Designing a nanobody against a DUF2442 domain-containing protein

This site on the DUF2442 domain-containing protein of Selenomonas ruminantium posed a mixed chemical problem. A binder had to cover exposed valine, leucine and tyrosine side chains while offering partners to the acidic residues and backbone groups between them. All structures and binding effects described here came from computation, and none was measured.

Target: MSELIPSVVQAVSGEDYIVYAYLNDGTIRRKDMAPIVLGALPGSVFAKLADKNIFYNTLTVMNETVAWDINGDRNPRKCIDIDPYSVYEWEIVKDPLENEK

Starting nanobody: QVQLVESGGGLVQPGGSLRLSCAASGFTSTPDLMGWYRQAPGKQRELVARFFSNGYTFYADSVKGRFTISGDNAKNTVYLQMNSLKPEDTAVYYCNALVQDRGVPPRLYAYWGQGTQVTVSS

In silico complex, binder last:
């Protein structure tokens, strides 16, 4: 039997294209989205996130994962979201609260 | 200026209860999360509980079932109800908050209170 993966409960951005995801198992995951966002081919959903205003201002949690609510309507079928299994594989880091002393 | 002020600490017997409060002032928006850490003499600081802006909560295993974090996002205040206290809960309890400035570039700001002493002793 496979275990259910933890869900994302909060997402915040760091500098540039860094995302921190807080999972309901208490872990915090970090991803540098720059390769994905800046390397995205035209027509890829991630290409829209190269605009830093969109990247920072629409970042949220939808579908129990890291998402960007780019239309501002909280429609789970219209957001850009990340496969929860991918988020679970992101690097586990210390709480940024502890790094901002 | 942003400040976090803890209150509610004190001396209590094992099995007793305390309620900690953390009042945040100077915030213009709801923090992305607030919470509590604690540090006992000679030990490393440890997470106790998190209260996220969407209402979700998280607890360290050592306090699950005994402690309850709650919050009032309109007041930027969090509370920690501590029941069934044990001598092992003796520590300085620190309130904290993480605030995301969504400018370009964004920046995460971490705020910590000065701490409040909780002592559980017979």
């Amino acid at each position: 039997m496979s275990e259910l993966i933890p869900s994302v409960v909060q997402a915040v951005s760091g500098e540039d294209y860094i995302v921190y995801a807080y999972l309901n198992d208490g872990t915090i995951r970090r991803k540098d989205m720059a390769p994905i966002v800046l390397g995205a081919l035209p027509g890829s959903v991630f290409a829209k996130l190269a605009d830093k205003n969109i990247f920072y201002n629409t970042l949220t949690v939808m579908n129990e994962t890291v998402a960007w609510d780019i239309n501002g309507d909280r429609n789970p079928r219209k957001c850009i979201d990340i496969d929860p299994y991918s988020v679970y594989e992101w690097e586990i880091v210390k709480d940024p609260l502890e790094n901002e002393k | 200026q942003v400040q976090l002020v803890e209150s509610g600490g004190g001396l209590v017997q094992p099995g007793g209860s305390l309620r900690l409060s953390c009042a945040a002032s100077g915030f213009t928006s709801t923090p992305d999360l607030m919470g509590w850490y604690r540090q006992a003499p000679g030990k490393q600081r440890e997470l106790v509980a998190r209260f996220f802006s969407n209402g979700y909560t998280f607890y360290a295993d050592s306090v699950k079932g005994r402690f309850t974090i709650s919050g009032d996002n309109a007041k930027n205040t969090v509370y920690l109800q501590m029941n069934s206290l044990k001598p092992e809960d003796t520590a300085v309890y620190y309130c904290n908050a993480l605030v995301q400035d969504r400018g370009v570039p964004p920046r995460l700001y971490a705020y910590w209170g000065q701490g409040t002493q909780v002592t559980v002793s017979s």

Numbering runs sequentially along each chain rather than by an antibody scheme. Each variant made swaps in the working design, the best binder up to that point.

1. For F58Y with P106N, the model expected binding to rise. In CDR2, the new tyrosine hydrogen-bonded to the backbone of target D25. In CDR3, asparagine kept proline's packing against target Y56 and added hydrogen bonds to the backbone of target S13 and G14. Either could have helped, and both swaps entered the working design.

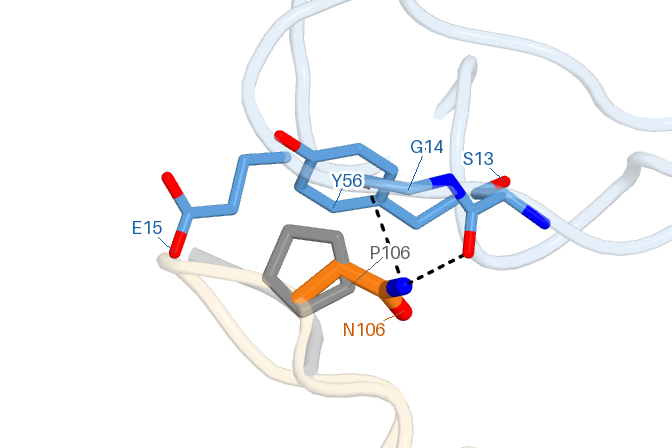
P106N beside target S13, G14 and Y56, with the old side chain gray, the new one orange and target residues blue. Each close-up shows one of several predicted models, with close polar atoms joined by dashes; the description keeps to bonds found in a majority of the models.

2. The variant with R50H, V104S and L108Q gave a large predicted affinity loss and could not be placed reliably on the target. Binder R50 had formed a salt bridge with target D95, V104 had touched target K52 and Y56, and L108 had covered target V12, Y20 and P96. Giving up both charge and hydrophobic surface probably cost too much.

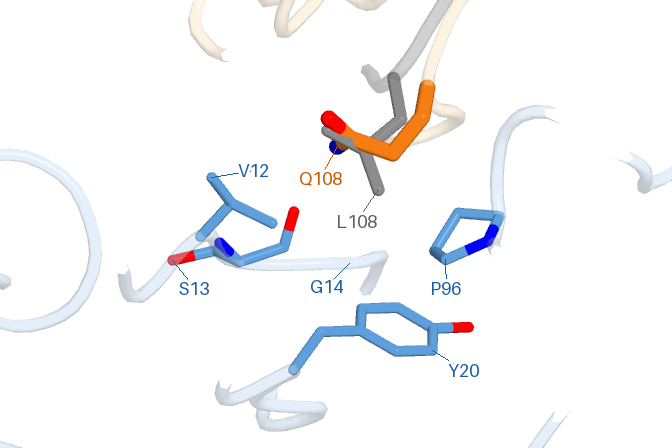
L108Q near target V12, Y20 and P96, overlaid on the earlier design's pose.

3. With L33G and Q100N, the complex was predicted to form far less readily, and no dependable arrangement emerged. L33 in CDR1 had rested against target Y22 and L97, while Q100 in CDR3 had hydrogen-bonded to target S13. Glycine may have left a hydrophobic gap, though the two effects were not separated.

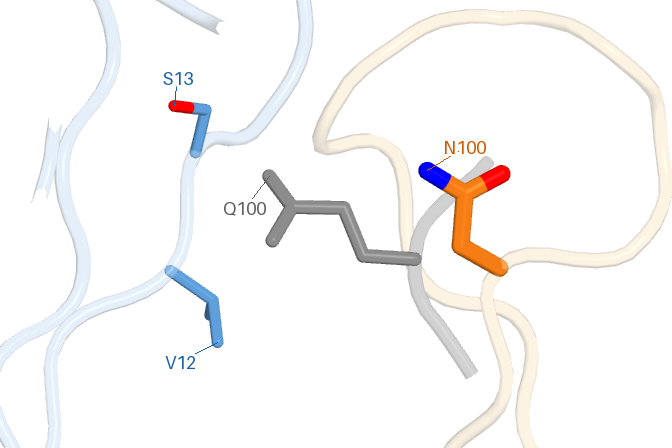
Q100N near target V12 and S13, superimposed on the earlier pose.

4. For F52N with R107H, the model expected binding to fall sharply, leaving the binder's position uncertain. The F52 ring in CDR2 had spanned target V9, Q10 and Y22, whereas binder R107 had no lasting partner in the working design. Losing the ring was therefore the likelier cause.

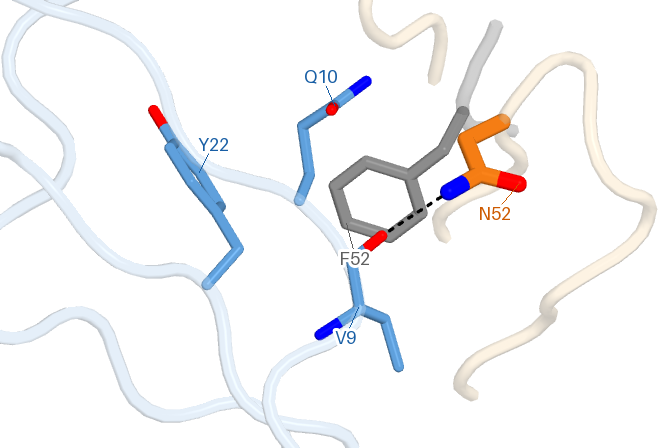
F52N with target V9, Q10 and Y22.

5. The variant with S53G and A97T showed a large predicted affinity loss, with no trustworthy structure. Glycine removed the CDR2 hydroxyl that had bonded to target Q10. Binder A97 had only grazed target L97, so any harm from threonine may have arisen within the nanobody, at the base of CDR3.

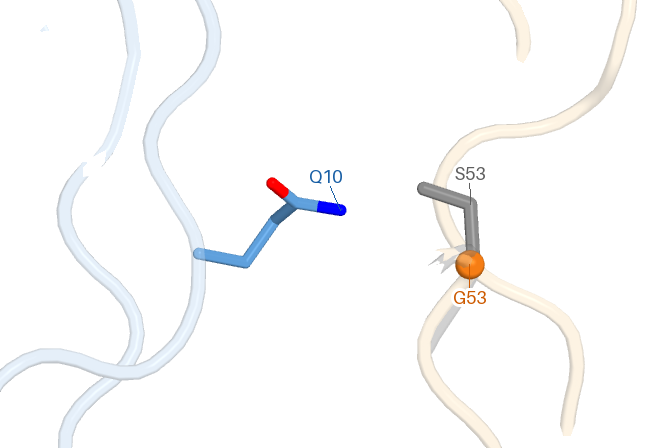
S53G beside target Q10, laid onto the earlier pose.

6. With R50K alone, the complex was predicted to form much less readily. Lysine kept the salt bridge to target D95 but lost arginine's packing against target Y22 and its bond to the backbone of target G26. The binder shifted, gaining framework contacts with target D95 and L97 while its D32 left target Q10 and V12. In this setting, charge alone seemed unable to hold the original fit.

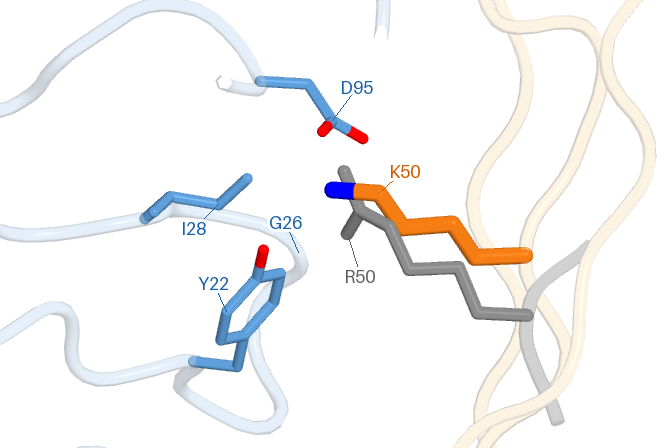
R50K among target Y22, G26, I28 and D95.

7. For Y56W with A97G, the model expected binding to hold. Tryptophan in CDR2 still met target V9 but no longer N24, and glycine gave up a faint contact with target L97. Elsewhere, a new salt bridge from binder R45 to target E100 may have offset a lost hydrogen bond to target S13. Neither swap was kept.

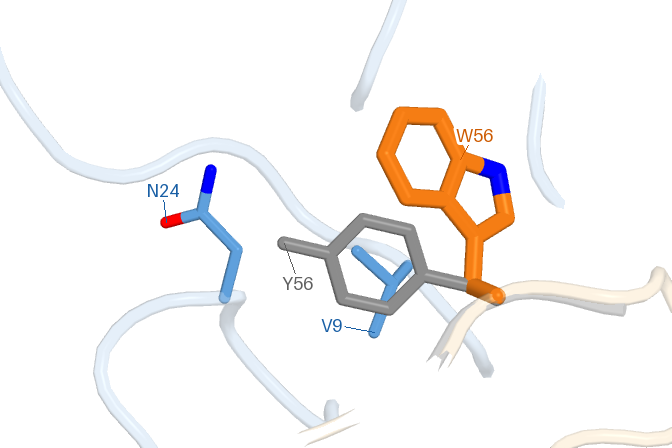
Y56W beside target V9 and N24.

8. The variant with S53G and L98F brought a large predicted affinity loss, and its placement was unresolved. The hydroxyl facing target Q10 was again missing, and phenylalanine may have been too bulky where L98 in CDR3 had fitted against target P96 and L97.

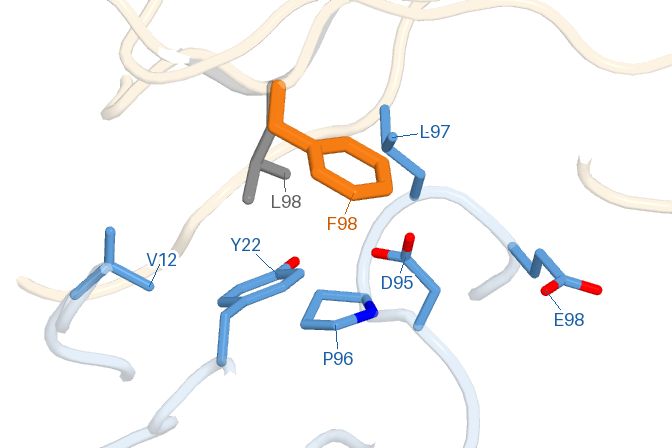
L98F near target Y22, P96 and L97, overlaid on the earlier pose.

9. With L108I, the complex was predicted to form about as readily. This CDR3 side chain stayed on target V12 and Y20 and traded target P96 for S13, suggesting that the patch accepted either aliphatic shape. The working design retained leucine.

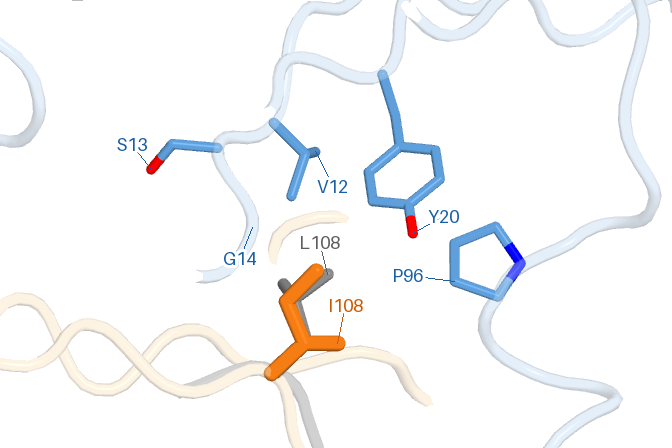
L108I against target V12, S13, Y20 and P96.

10. For R102W, N106R and A110R, all in CDR3, the model expected binding to fall steeply. Tryptophan lost the bond to the backbone of target Y56, and R106 bonded to target Y56 and N57 instead of S13 and G14. R110 reached the backbone of target P96, but the new bonds apparently could not replace the old.

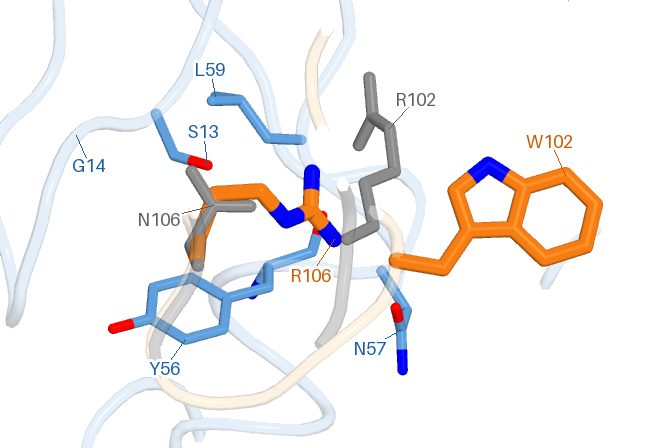
N106R and R102W with target S13, G14, Y56 and N57.

11. Variant R107K gave a predicted affinity gain and became the working design. Neither side chain at this CDR3 position held a steady contact with the target. Binder R50 newly touched target I28, but the contacts did not clearly explain the gain.

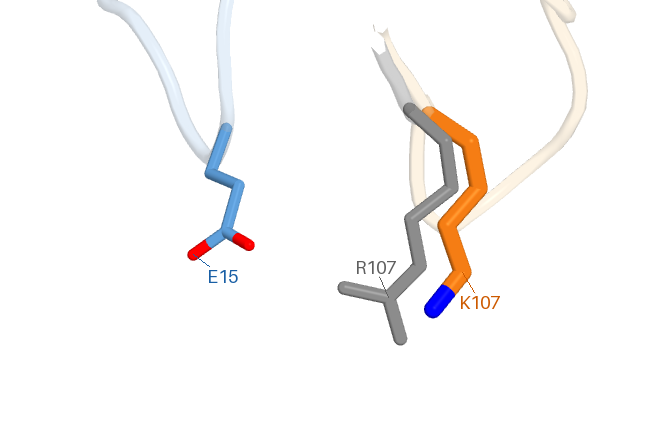
R107K near target E15.

12. With Q100L and A110G, the complex was predicted to form far less readily. Leucine lacked the amide that had bonded to target S13, and glycine lacked the methyl that had rested on target L97. Binder V104 and N106 also lost contacts, suggesting that CDR3 had loosened more widely.

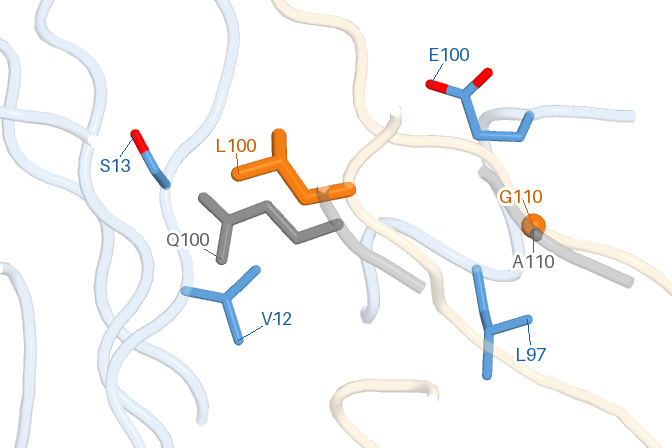
Q100L and A110G with target V12, S13, L97 and E100.

13. For Y58F with N106P, the model expected binding to fall. Phenylalanine still lay against target D25 and G26, and proline against target Y56. The hydrogen bonds to the backbone of target S13 and G14 disappeared, however, pointing to position 106 as the probable cause.

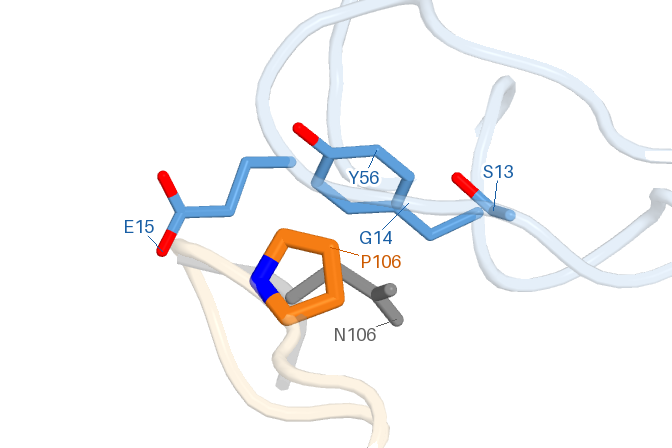
N106P beside target S13, G14, E15 and Y56.

14. The variant with D32E, F52Y and L108F showed a large predicted affinity loss. Binder E32 and Y52 kept their predecessors' contacts, while F108 lost target Y20. A rigid ring may have suited that patch poorly, although such modest contact changes hardly accounted for the size of the loss.

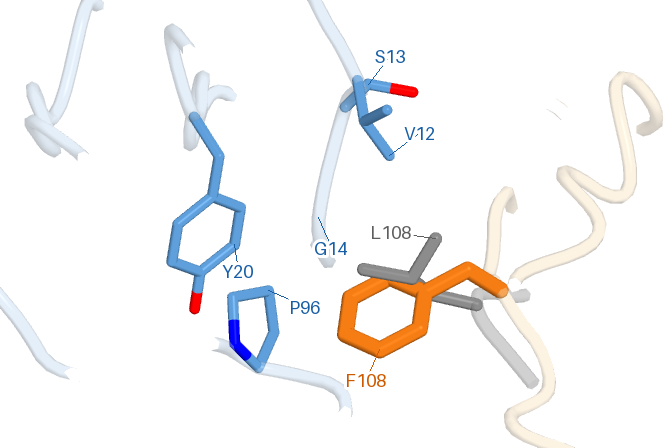
L108F among target V12, Y20 and P96.

15. With F52Y and L98G, the complex was predicted to form much less readily, and no reliable fit was found. Glycine stripped away the side chain touching target L97, while tyrosine added a hydroxyl to the ring facing target V9, Q10 and Y22. Either could have contributed.

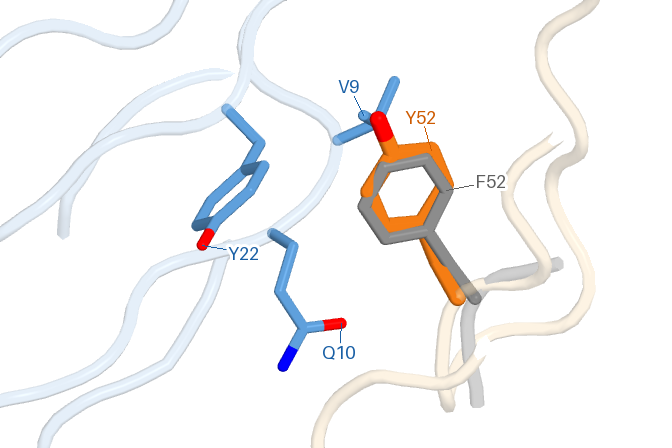
F52Y with target V9, Q10 and Y22.

16. For N106P alone, the model expected binding to fall. Proline preserved packing against target Y56 but had no side-chain amide for the backbone of target S13 and G14. This single swap isolated the value of asparagine, which stayed in the working design.

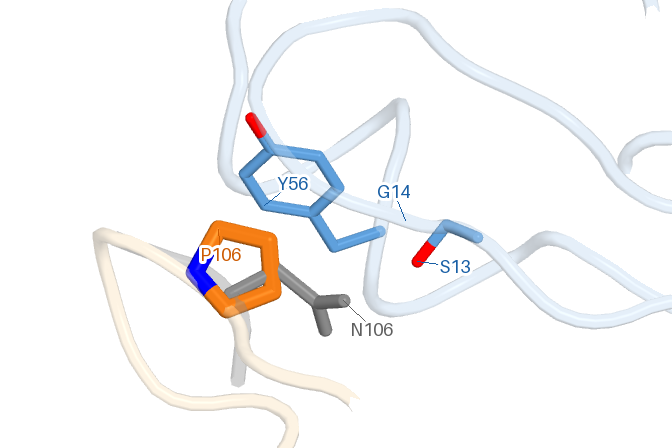
N106P near target S13, G14 and Y56.

17. The variant with D32P, R50K and Q100N gave a predicted affinity gain. Proline in CDR1 kept the backbone bond to target Q10 and added packing there, perhaps also stiffening the loop. K50 retained the salt bridge to target D95 and touched target L97 instead of Y22, G26 and I28. N100 lost some packing but still bonded to target S13. Binder Y37 and N96 gained contacts with target L97 as binder W112 released it. Since R50K alone had fared badly, its effect seemed to depend on its surroundings. All three swaps were kept.

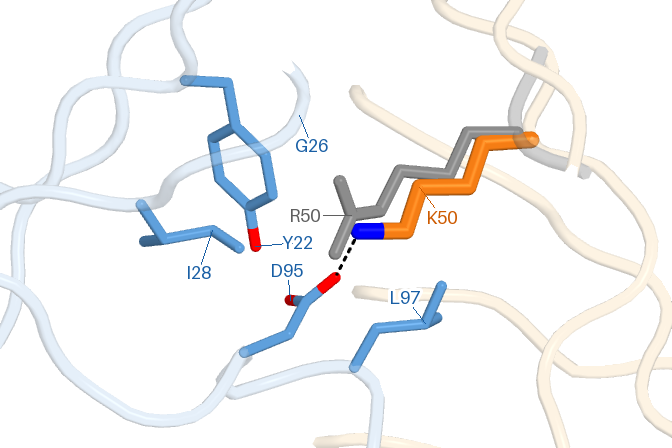
R50K with target Y22, G26, I28, D95 and L97.

That variant was the best overall, with predicted binding far better than the starting nanobody's. It carried D32P, R50K, F58Y, Q100N, P106N and R107K.

Final nanobody: QVQLVESGGGLVQPGGSLRLSCAASGFTSTPPLMGWYRQAPGKQRELVAKFFSNGYTYYADSVKGRFTISGDNAKNTVYLQMNSLKPEDTAVYYCNALVNDRGVPNKLYAYWGQGTQVTVSS

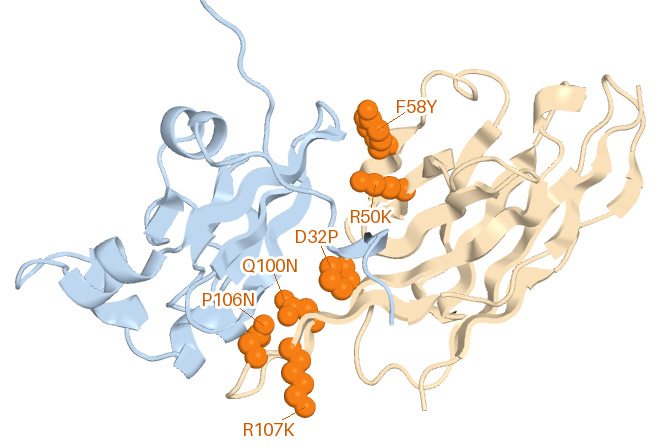
The final complex, with the target pale blue, the binder pale orange and side chains that differ from the start as orange spheres.

The predictions favored a binder that offered amides to the strand around target S13 and G14: asparagine at 106, the best-supported choice, and glutamine or asparagine at 100. The better designs also kept a positive residue at 50 opposite target D95, and met target Q10 with serine at 53 and the backbone of residue 32. Their hydrophobic contacts came from phenylalanine at 52 over target V9 and Y22, leucines at 33 and 98 around target Y22 and L97, and leucine or isoleucine at 108 over target V12 and Y20.

The predictions disfavored proline at 106 and lysine at 50 as a lone swap. Less certainly, because these swaps came in groups, they argued against glycine at 33, 53, 98 or 110, leucine at 100, polar groups at 52 or 108, and rings in place of the leucines at 98 and 108.